The target is an NAD-dependent protein deacetylase from Enterococcus faecalis: MQDITQAEAIHWLATQQKITFLTGAGISTASGVPDYRSLKGVYQGIQQPEYLLSRTCLKTEPEKFYQFVKTLYHPDAQPNIIHQKMAQLEQMKRGKIVSQNIDGLHRKAGSQEVVDFHGNLYECYCQTCGATVPWQDYLLSDRHADCHGQIRPAITLYEEGLSEEAIEKAIQAVASADLIVIVGTSFQVHPFCDLIHYKQPTATILAINQTPLFLQQPYYFLEAKAETIFAELTIKE

The starting binder is a nanobody: QLQLVESGGGLVQAGGSMRLSCAASRNVRIFDMGWHRQAPGKQRELVAKIKFEETDYADSVKGRFTISRDNTKNTVYLQMNSLKVEDTAVYYCAARLFGGRRIYWGQGTQVTVSS

Modelled complex:
């Protein structure tokens, strides 16, 4: 691990042409979306959030799952400067985004090719017939009106595997980068943190986080709130 | 989709060596690759696996077997030395896409170790 200055990190973000962002819940807290994997957020006092978002819970306690997953929806949340700057870089063909987040805020900021590594809360479907269901209907009932099947969000639950499409797109995004920027995550959750194994040998890793990462390879670390860094980033058109 | 084709099996005397190959239809770099075997009347068991650059082996084959891969040829190998009659089995190549749950299997290749 090697510390980097704010000015150097901003210079890299402003000049690198092939950036892949690996983002976690920490980039969305400034938008009012709590880190659902942290005991400090909306889940403070809730035991076993891993169980509540598990395949087992959905199957054996569907009402408990439904009541909990509804608390994760923040439809009025707006993208913050972090999401907005990443969307600008994506539009300029300089940035790719692979996100652990299920809050849909990268897409709401205008990013169109985001890899939703764990899926998206705002995409719902009926498990029985496979039909897409508007998330607004899901918030009213977890039963599909047409076939009476159980509706669920298209997110990867604990005990489930990721989609092969998400995996392949994530690997391709990491493999294509000259600069990999890890933002708003402790980077400890498998398999997301394992994506780093697919980087080019010459690619640089930059972590922007309030605490250092436990990474088994060299990386540059900027101790900062990501919102501060991206607010100061000027992107030339 | 991934297709796996094993080759290199056959008859060998105890104490001998044999090299199995598994040709993959896609880039093996993005898969966790392994070799399993199934002896007559027994359950299929893991023999060796390779994930990124890390290898792991069943205790019964440590020091005798070596898994390796050639990403440029999309091929995974199992070098088997000091073969024992107990190593007689059908050997299967297996692959799992990074982060996925589906396991892709080859058709298997017979290895017979004679005394």
């Amino acid at each position: 691990m090697q510390d980097i200055t704010q000015a150097e990190a901003i210079h890299w973000l402003a000049t690198q042409q092939k950036i892949t962002f690996l983002t976690g819940a920490g980039i969305s807290t400034a938008s009012g979306v709590p880190d659902y994997r942290s005991l400090k957020g909306v889940y403070q006092g809730i035991q076993q959030p891993e169980y509540l978002l598990s395949r087992t819970c959905l199957k054996t306690e569907p009402e408990k799952f439904y009541q909990f997953v509804k608390t994760l929806y923040h439809p009025d949340a707006q993208p913050n400067i972090i999401h907005q700057k990443m969307a600008q870089l994506e539009q300029m063909k300089r940035g790719k985004i692979v996100s652990q987040n299920i809050d849909g805020l990268h897409r709401k900021a205008g990013s169109q090719e985001v890899v939703d590594f764990h899926g998206n809360l705002y995409e719902c479907y009926c498990q029985t017939c496979g039909a897409t269901v508007p998330w607004q209907d899901y918030l009213l009932s977890d039963r599909h009106a047409d076939c009476h099947g159980q509706i669920r969000p298209a997110i990867t639950l604990y005990e489930e595997g990721l989609s092969e499409e998400a995996i392949e797109k994530a690997i391709q995004a990491v493999a294509s980068a000259d600069l990999i920027v890890i933002v708003g995550t402790s980077f400890q959750v498998h398999p997301f943190c394992d994506l780093i194994h697919y980087k080019q040998p010459t690619a640089t890793i930059l972590a922007i986080n309030q605490t250092p990462l436990f990474l088994q390879q060299p990386y540059y670390f900027l101790e900062a709130k990501a919102e501060t860094i991206f607010a100061e980033l000027t992107i030339k058109e | 989709q991934l297709q796996l084709v094993e080759s290199g099996g056959g008859l060998v005397q105890a104490g001998g060596s044999m090299r199995l190959s598994c040709a993959a239809s896609r880039n093996v770099r993005i898969f966790d690759m392994g070799w399993h075997r199934q002896a007559p009347g027994k359950q299929r068991e893991l023999v060796a696996k390779i994930k990124f650059e890390e290898t792991d082996y069943a205790d019964s084959v440590k020091g005798r077997f070596t898994i390796s891969r050639d990403n440029t040829k999309n091929t995974v190998y199992l070098q088997m030395n000091s073969l024992k009659v107990e190593d007689t089995a059908v050997y299967y190549c297996a692959a799992r896409l990074f982060g996925g749950r589906r396991i892709y299997w080859g058709q298997g290749t017979q290895v017979t170790v004679s005394s």

The site combines a hydrophobic helical patch on the target, including Ile167, Ile171 and Tyr198, with acidic residues such as Glu160, Glu164, Glu168 and Asp194. Numbering is sequential along each chain rather than by an antibody scheme. All substitutions are in the nanobody, and any residue numbered above 115 is the target's. Both the structures and the binding effects come from computation rather than experiment, and may be mistaken.

Q: What happens with Arg29 to Trp in CDR1 and Gly100 to Ser in CDR3?

A: The pair is predicted to improve binding slightly and becomes the baseline. Trp29 gives up arginine's hydrogen bond to the target's Tyr198 backbone but rests against Tyr198 and Ala175. Gly100 only grazes Ile167, whereas serine hydrogen-bonds to Glu164. Either substitution could supply the gain.

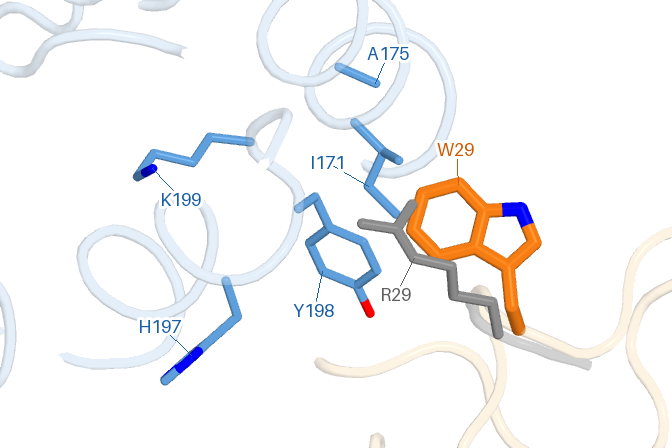
Arg29 to Trp near Ile171, Ala175 and Tyr198, with the old side chain gray, the new one orange and target residues blue. Only one of the repeated predictions is pictured each time, with dashes for its possible hydrogen bonds; the description keeps to bonds found in a majority of the models.

Q: What about Met33 to Val in CDR1, with Arg101 to Leu and Ile103 to Thr in CDR3?

A: This variant is computed to be favorable, and all three substitutions carry forward. Leu101 loses arginine's hydrogen bond to the target's Glu159 backbone but still lies against Glu160 and Gly161. Positions 33 and 103 make no lasting target contact before or after, so the contacts leave the gain unexplained.

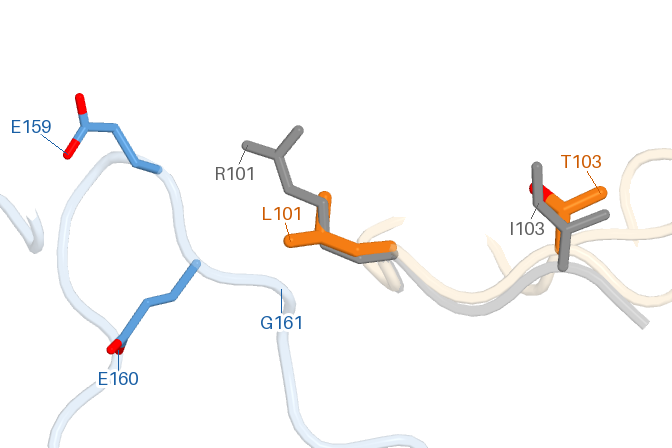
Arg101 to Leu and Ile103 to Thr, with target Glu159, Glu160 and Gly161.

Q: How does Ile30 to Arg fare in CDR1?

A: It is predicted to be highly damaging. Arginine keeps the Ile171 contact and the backbone hydrogen bond to Tyr198, but no longer touches Glu168. The nanobody's Trp29 also loses Ile171, and Leu97 loses Glu168. A long, charged side chain may fit poorly beside this hydrophobic patch.

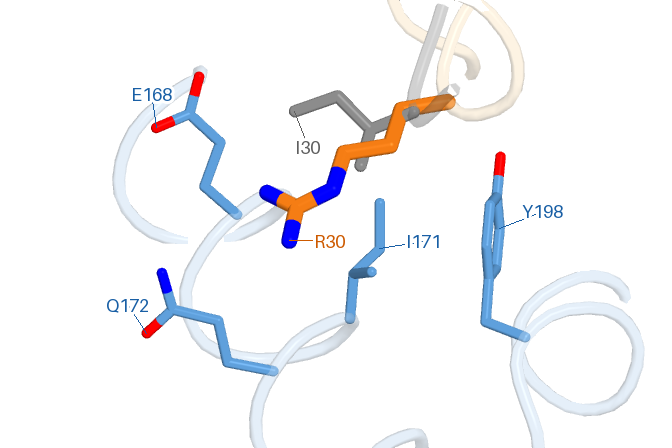
Ile30 to Arg beside target Glu168, Ile171 and Tyr198.

Q: And Arg26 to His in CDR1, together with Ser100 to Tyr?

A: These are predicted to impair binding severely. In the baseline, Arg26 forms a salt bridge with the target's Glu168 and Ser100 hydrogen-bonds to Glu164. Both polar links may suffer, but the variant cannot be placed reliably on the target.

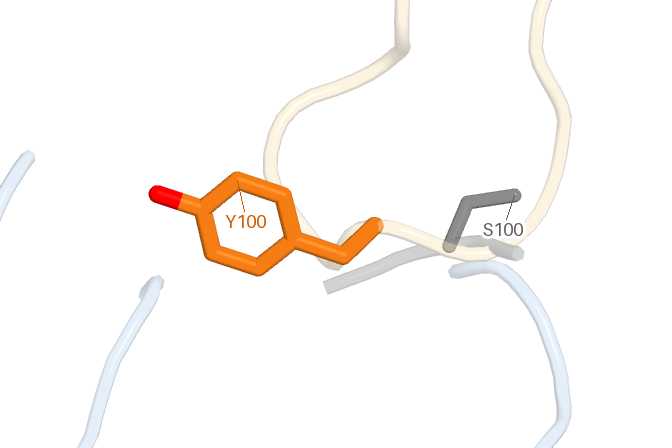
Ser100 to Tyr, with the old binder overlaid on the new pose.

Q: What follows from Leu97 to Tyr, Gly99 to Leu and Tyr104 to Asn, all in CDR3?

A: The combination is computed to be very unfavorable, and its binding geometry is uncertain. Baseline Leu97 nestles against the target's Glu164, Ile167 and Glu168, Gly99 hydrogen-bonds to Leu162 backbone to backbone, and Tyr104 hydrogen-bonds to Glu164. Added bulk could crowd the loop, though no single substitution can be blamed.

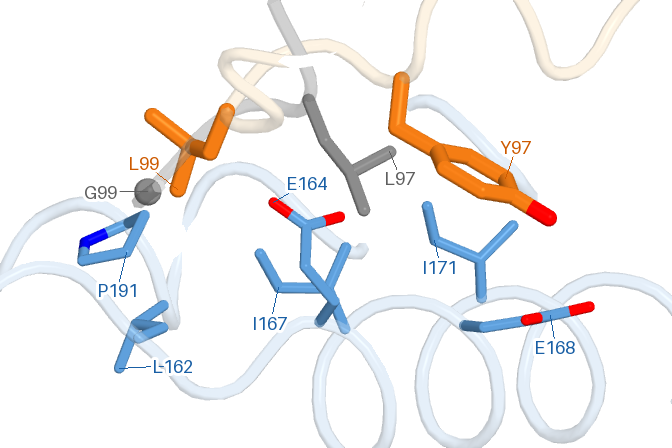
Leu97 to Tyr and Gly99 to Leu near target Leu162, Glu164 and Ile167.

Q: What does Trp29 to Met do?

A: It is predicted to be deleterious. In the current baseline, tryptophan spans the target's Ile171 and Tyr198, while methionine reaches only Tyr198. Neighboring Ile30 also loses its backbone hydrogen bond. The broad indole ring probably covers this surface better than a slender chain.

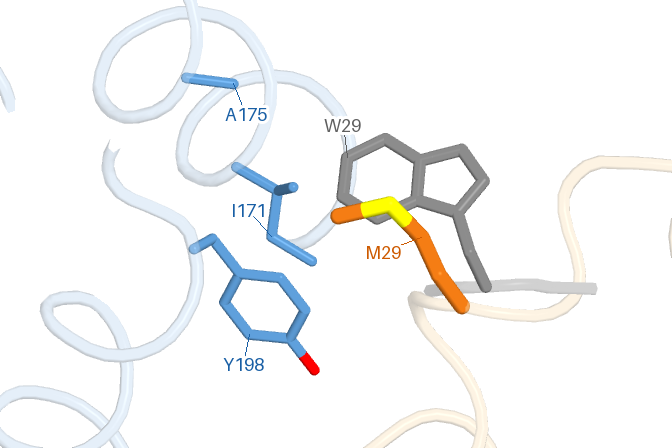
Trp29 to Met beside target Ile171, Ala175 and Tyr198.

Q: How about Phe52 to Arg in CDR2, plus Tyr104 to Phe?

A: This pair is predicted to impair binding. Arg52 meets the target's His197 and Tyr198, as phenylalanine does. Phe104 lacks the hydroxyl that hydrogen-bonds to Glu164 and hardly reaches that residue. The missing bond is a plausible cause, but position 52 may contribute too.

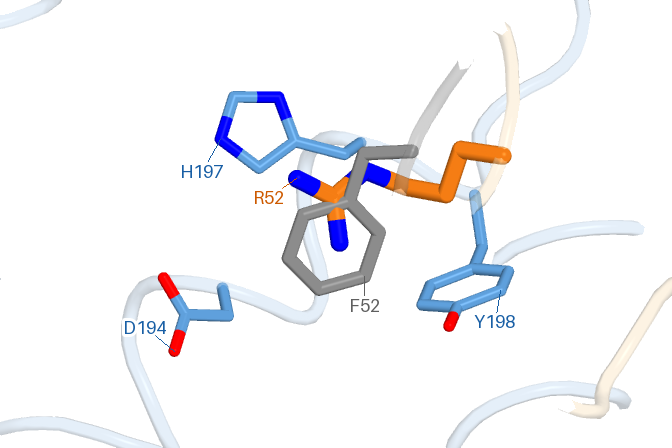
Phe52 to Arg near target Asp194, His197 and Tyr198.

Q: What comes of Trp29 to Arg, with Arg96 to Thr and Phe98 to Pro in CDR3?

A: The set is predicted to be neutral, and the baseline stands. Arg29 keeps the target's Tyr198 but loses Ile171, proline only skims the hydrophobic patch that Phe98 covers, and position 96 has no stable contact either way. A new salt bridge from the nanobody's Lys51 to Asp194 may offset the losses.

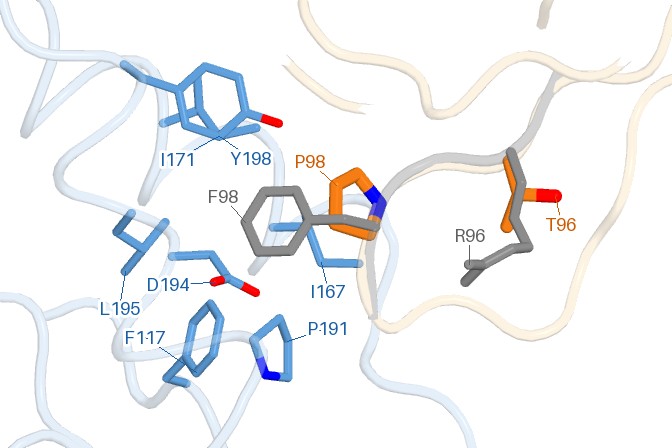
Phe98 to Pro and Arg96 to Thr, with target Ile167, Pro191, Asp194 and Tyr198.

Q: What is the effect of Ile30 to Tyr, Val33 to Met and Leu101 to Thr?

A: They are predicted to be tolerated, with no clear gain, and are not kept. Tyr30 still touches the target's Ile171 and trades the backbone hydrogen bond to Tyr198 for a hydrogen bond to Glu168. Thr101 loses Glu160 and only brushes Gly161, while position 33 stays off the interface. Gains and losses may cancel.

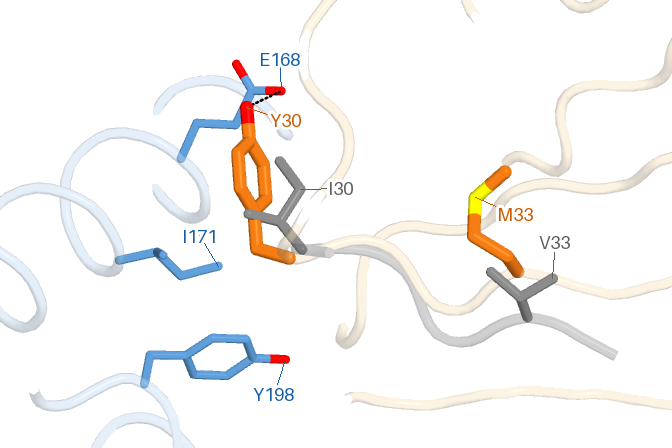
Ile30 to Tyr and Val33 to Met, with target Glu168, Ile171 and Tyr198.

Q: How does Trp29 to Tyr compare?

A: It is computed to be unfavorable. The smaller ring loses the target's Ile171 and scarcely meets Tyr198, suggesting that aromatic character alone cannot replace tryptophan's reach.

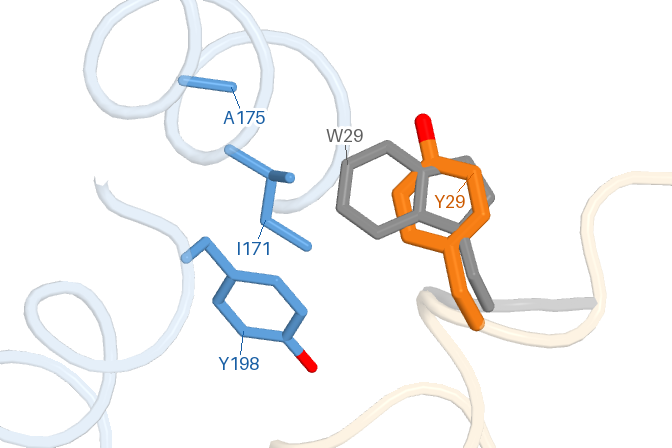
Trp29 to Tyr beside target Ile171, Ala175 and Tyr198.

Q: What about Leu97 to Lys?

A: Lysine is predicted to be strongly deleterious, and no trustworthy pose emerges. Although the target's Glu164 and Glu168 are close by, leucine lies against both of them and Ile167. This spot seems to need a nonpolar fit more than an opposite charge.

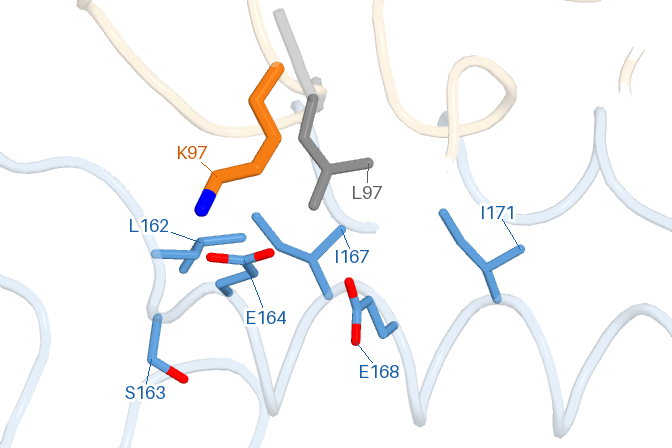
Leu97 to Lys among target Glu164, Ile167 and Glu168.

Q: Where do Ile30 to Lys, Phe52 to His and Gly99 to Thr lead?

A: Together they are predicted to be very damaging, leaving the new contacts uncertain. They alter Ile30 at the target's Ile171, Phe52 at His197 and Tyr198, and Gly99 at the Leu162 backbone. The charge at position 30 recalls the arginine variant, but any of the three could be responsible.

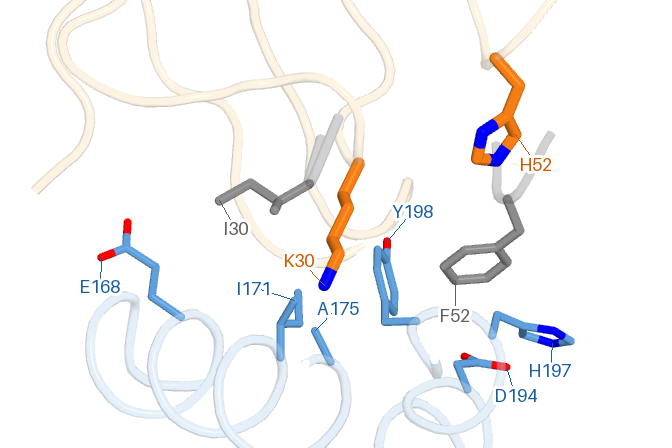
Ile30 to Lys and Phe52 to His near target Ile171, His197 and Tyr198.

Q: And Trp29 to Ile, Ser100 to Lys and Leu101 to Tyr?

A: This variant is predicted to impair binding greatly and has no dependable placement. It removes the indole that covers the target's Ile171 and Tyr198, and enlarges the residues facing Glu164, Glu160 and Gly161. Lost packing and crowding are both possible.

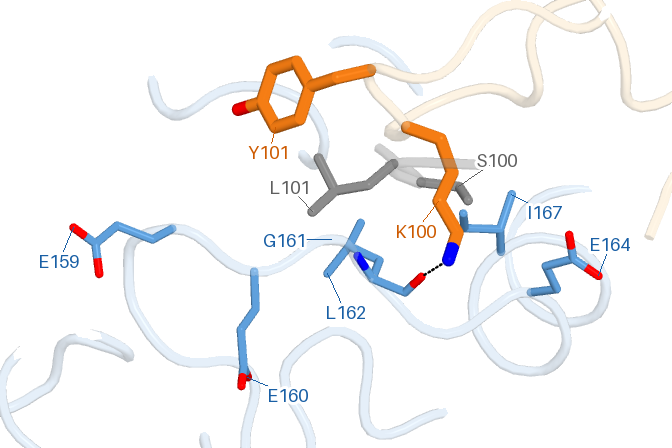
Ser100 to Lys and Leu101 to Tyr near target Glu160, Gly161 and Glu164.

Q: What does Ile30 to Val change?

A: Valine is predicted to be deleterious. One carbon smaller, it retains the target's Ile171 but loses Glu168 and the backbone hydrogen bond to Tyr198. Size appears to matter here as well as hydrophobicity.

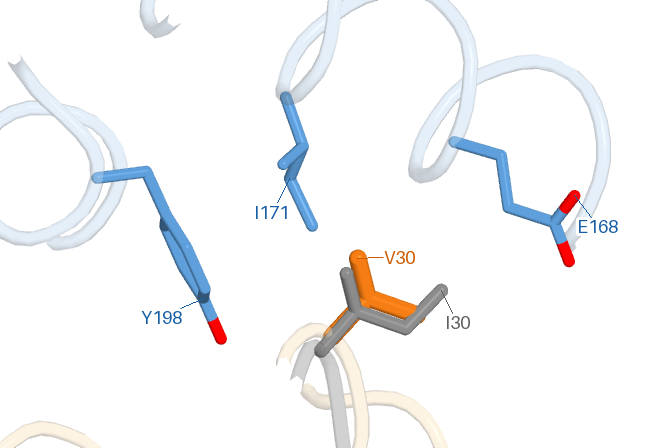
Ile30 to Val beside target Glu168, Ile171 and Tyr198.

Q: How do Ile30 to Met and Ser100 to Trp fare together?

A: They are computed to be highly unfavorable, with no well-defined binding mode. A flexible chain replaces the branched one at the target's Ile171, and a large ring replaces the hydroxyl at Glu164. Every bulky replacement for Ser100 has fared similarly, though always alongside other substitutions.

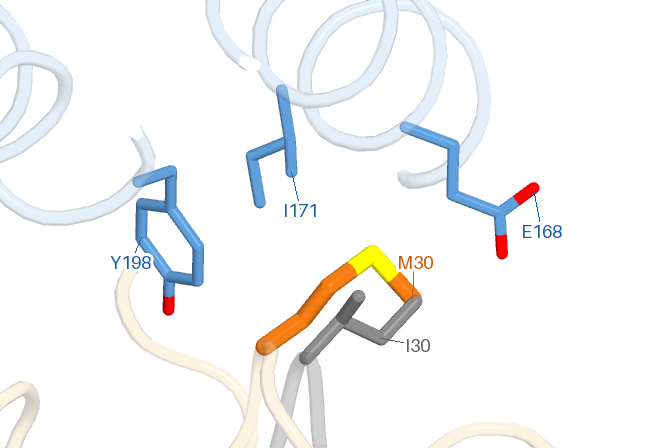
Ile30 to Met beside target Glu168, Ile171 and Tyr198.

Q: What happens with Ser100 to Gly alone?

A: The reversion is predicted to impair binding. Glycine loses the hydrogen bond to the target's Glu164 and only grazes Leu162 and Ile167. The nanobody's Ile30, Phe98 and Leu101 also shed contacts, so serine may help steady the wider interface.

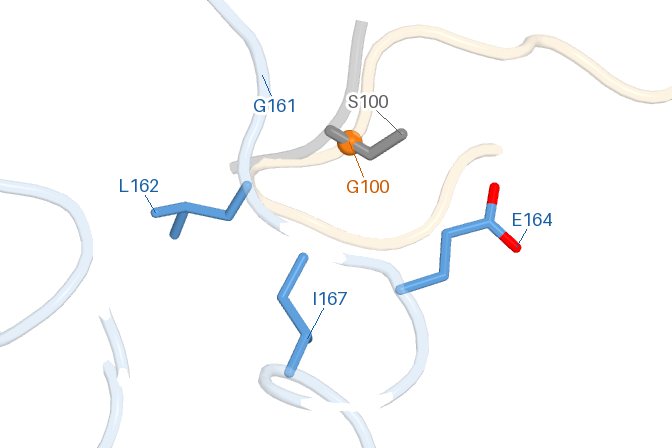
Ser100 to Gly near target Leu162, Glu164 and Ile167.

Q: What about Glu53 to Gly in CDR2?

A: It is predicted to be highly advantageous and becomes the baseline. Neither residue holds a contact with the target, so contacts do not explain the gain. Removing a negative charge may ease repulsion from the acidic site, or glycine may let the loop beside Phe52 relax.

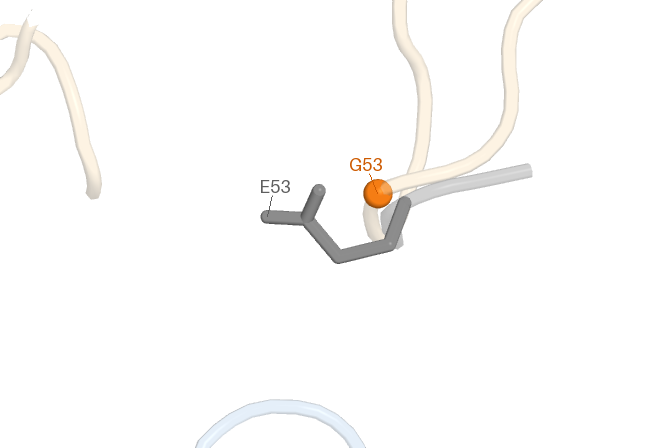
Glu53 to Gly, with no target residue near enough to show.

Q: How does Phe98 to Pro do on its own?

A: It is predicted to be neutral, so phenylalanine stays. Proline keeps the target's Ile167, Ile171 and Tyr198 but gives up Phe117, Pro191, Asp194 and Leu195, while Ser100 gains packing against Glu164. Proline's rigidity might compensate for its smaller surface. A residue with many contacts is not necessarily indispensable.

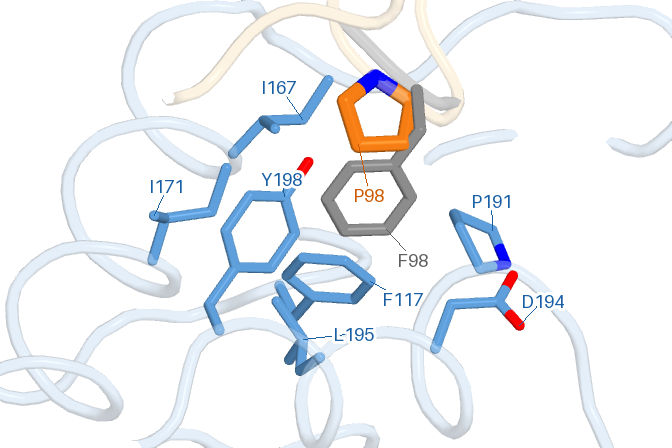
Phe98 to Pro among target Phe117, Ile167, Ile171, Pro191 and Tyr198.

The best design carries Arg29 to Trp, Met33 to Val, Glu53 to Gly, Gly100 to Ser, Arg101 to Leu and Ile103 to Thr, and is predicted to bind far better than the start, with a confidently modelled interface: QLQLVESGGGLVQAGGSMRLSCAASRNVWIFDVGWHRQAPGKQRELVAKIKFGETDYADSVKGRFTISRDNTKNTVYLQMNSLKVEDTAVYYCAARLFGSLRTYWGQGTQVTVSS

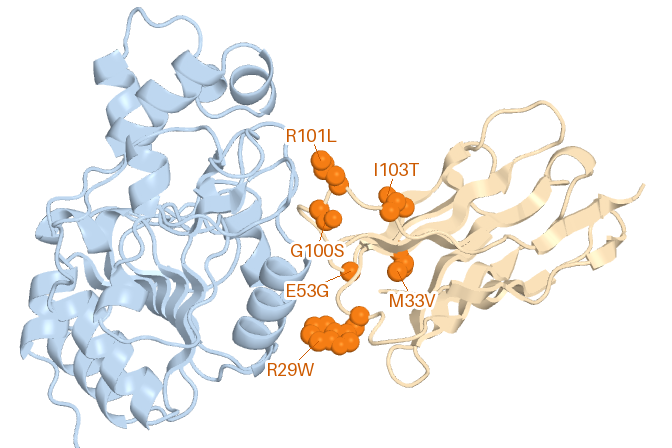
The final complex, with the target pale blue, the nanobody pale orange and side chains that differ from the start as orange spheres.

Against this target, the predictions favor nonpolar coverage of Ile167, Ile171 and Tyr198. The nanobody supplies it with a broad Trp29, a branched Ile30, an aliphatic Leu97, and either Phe or Pro at 98. Around that patch, the favored design has a small hydrogen-bonding Ser100 at the target's Glu164, and glycine rather than glutamate at 53, just off the interface. It also retains Arg26 for the Glu168 salt bridge, aromatic Phe52, Gly99 against the Leu162 backbone, Leu101 on the target's loop and the Tyr104 hydroxyl, although these positions vary only in combinations.

The predictions disfavor a positive charge at 30 or 97 despite the nearby target glutamates, as well as shrinking 29 or 30 alone or removing the hydroxyl at 100. Less certainly, they also argue against added bulk at 99 and 100.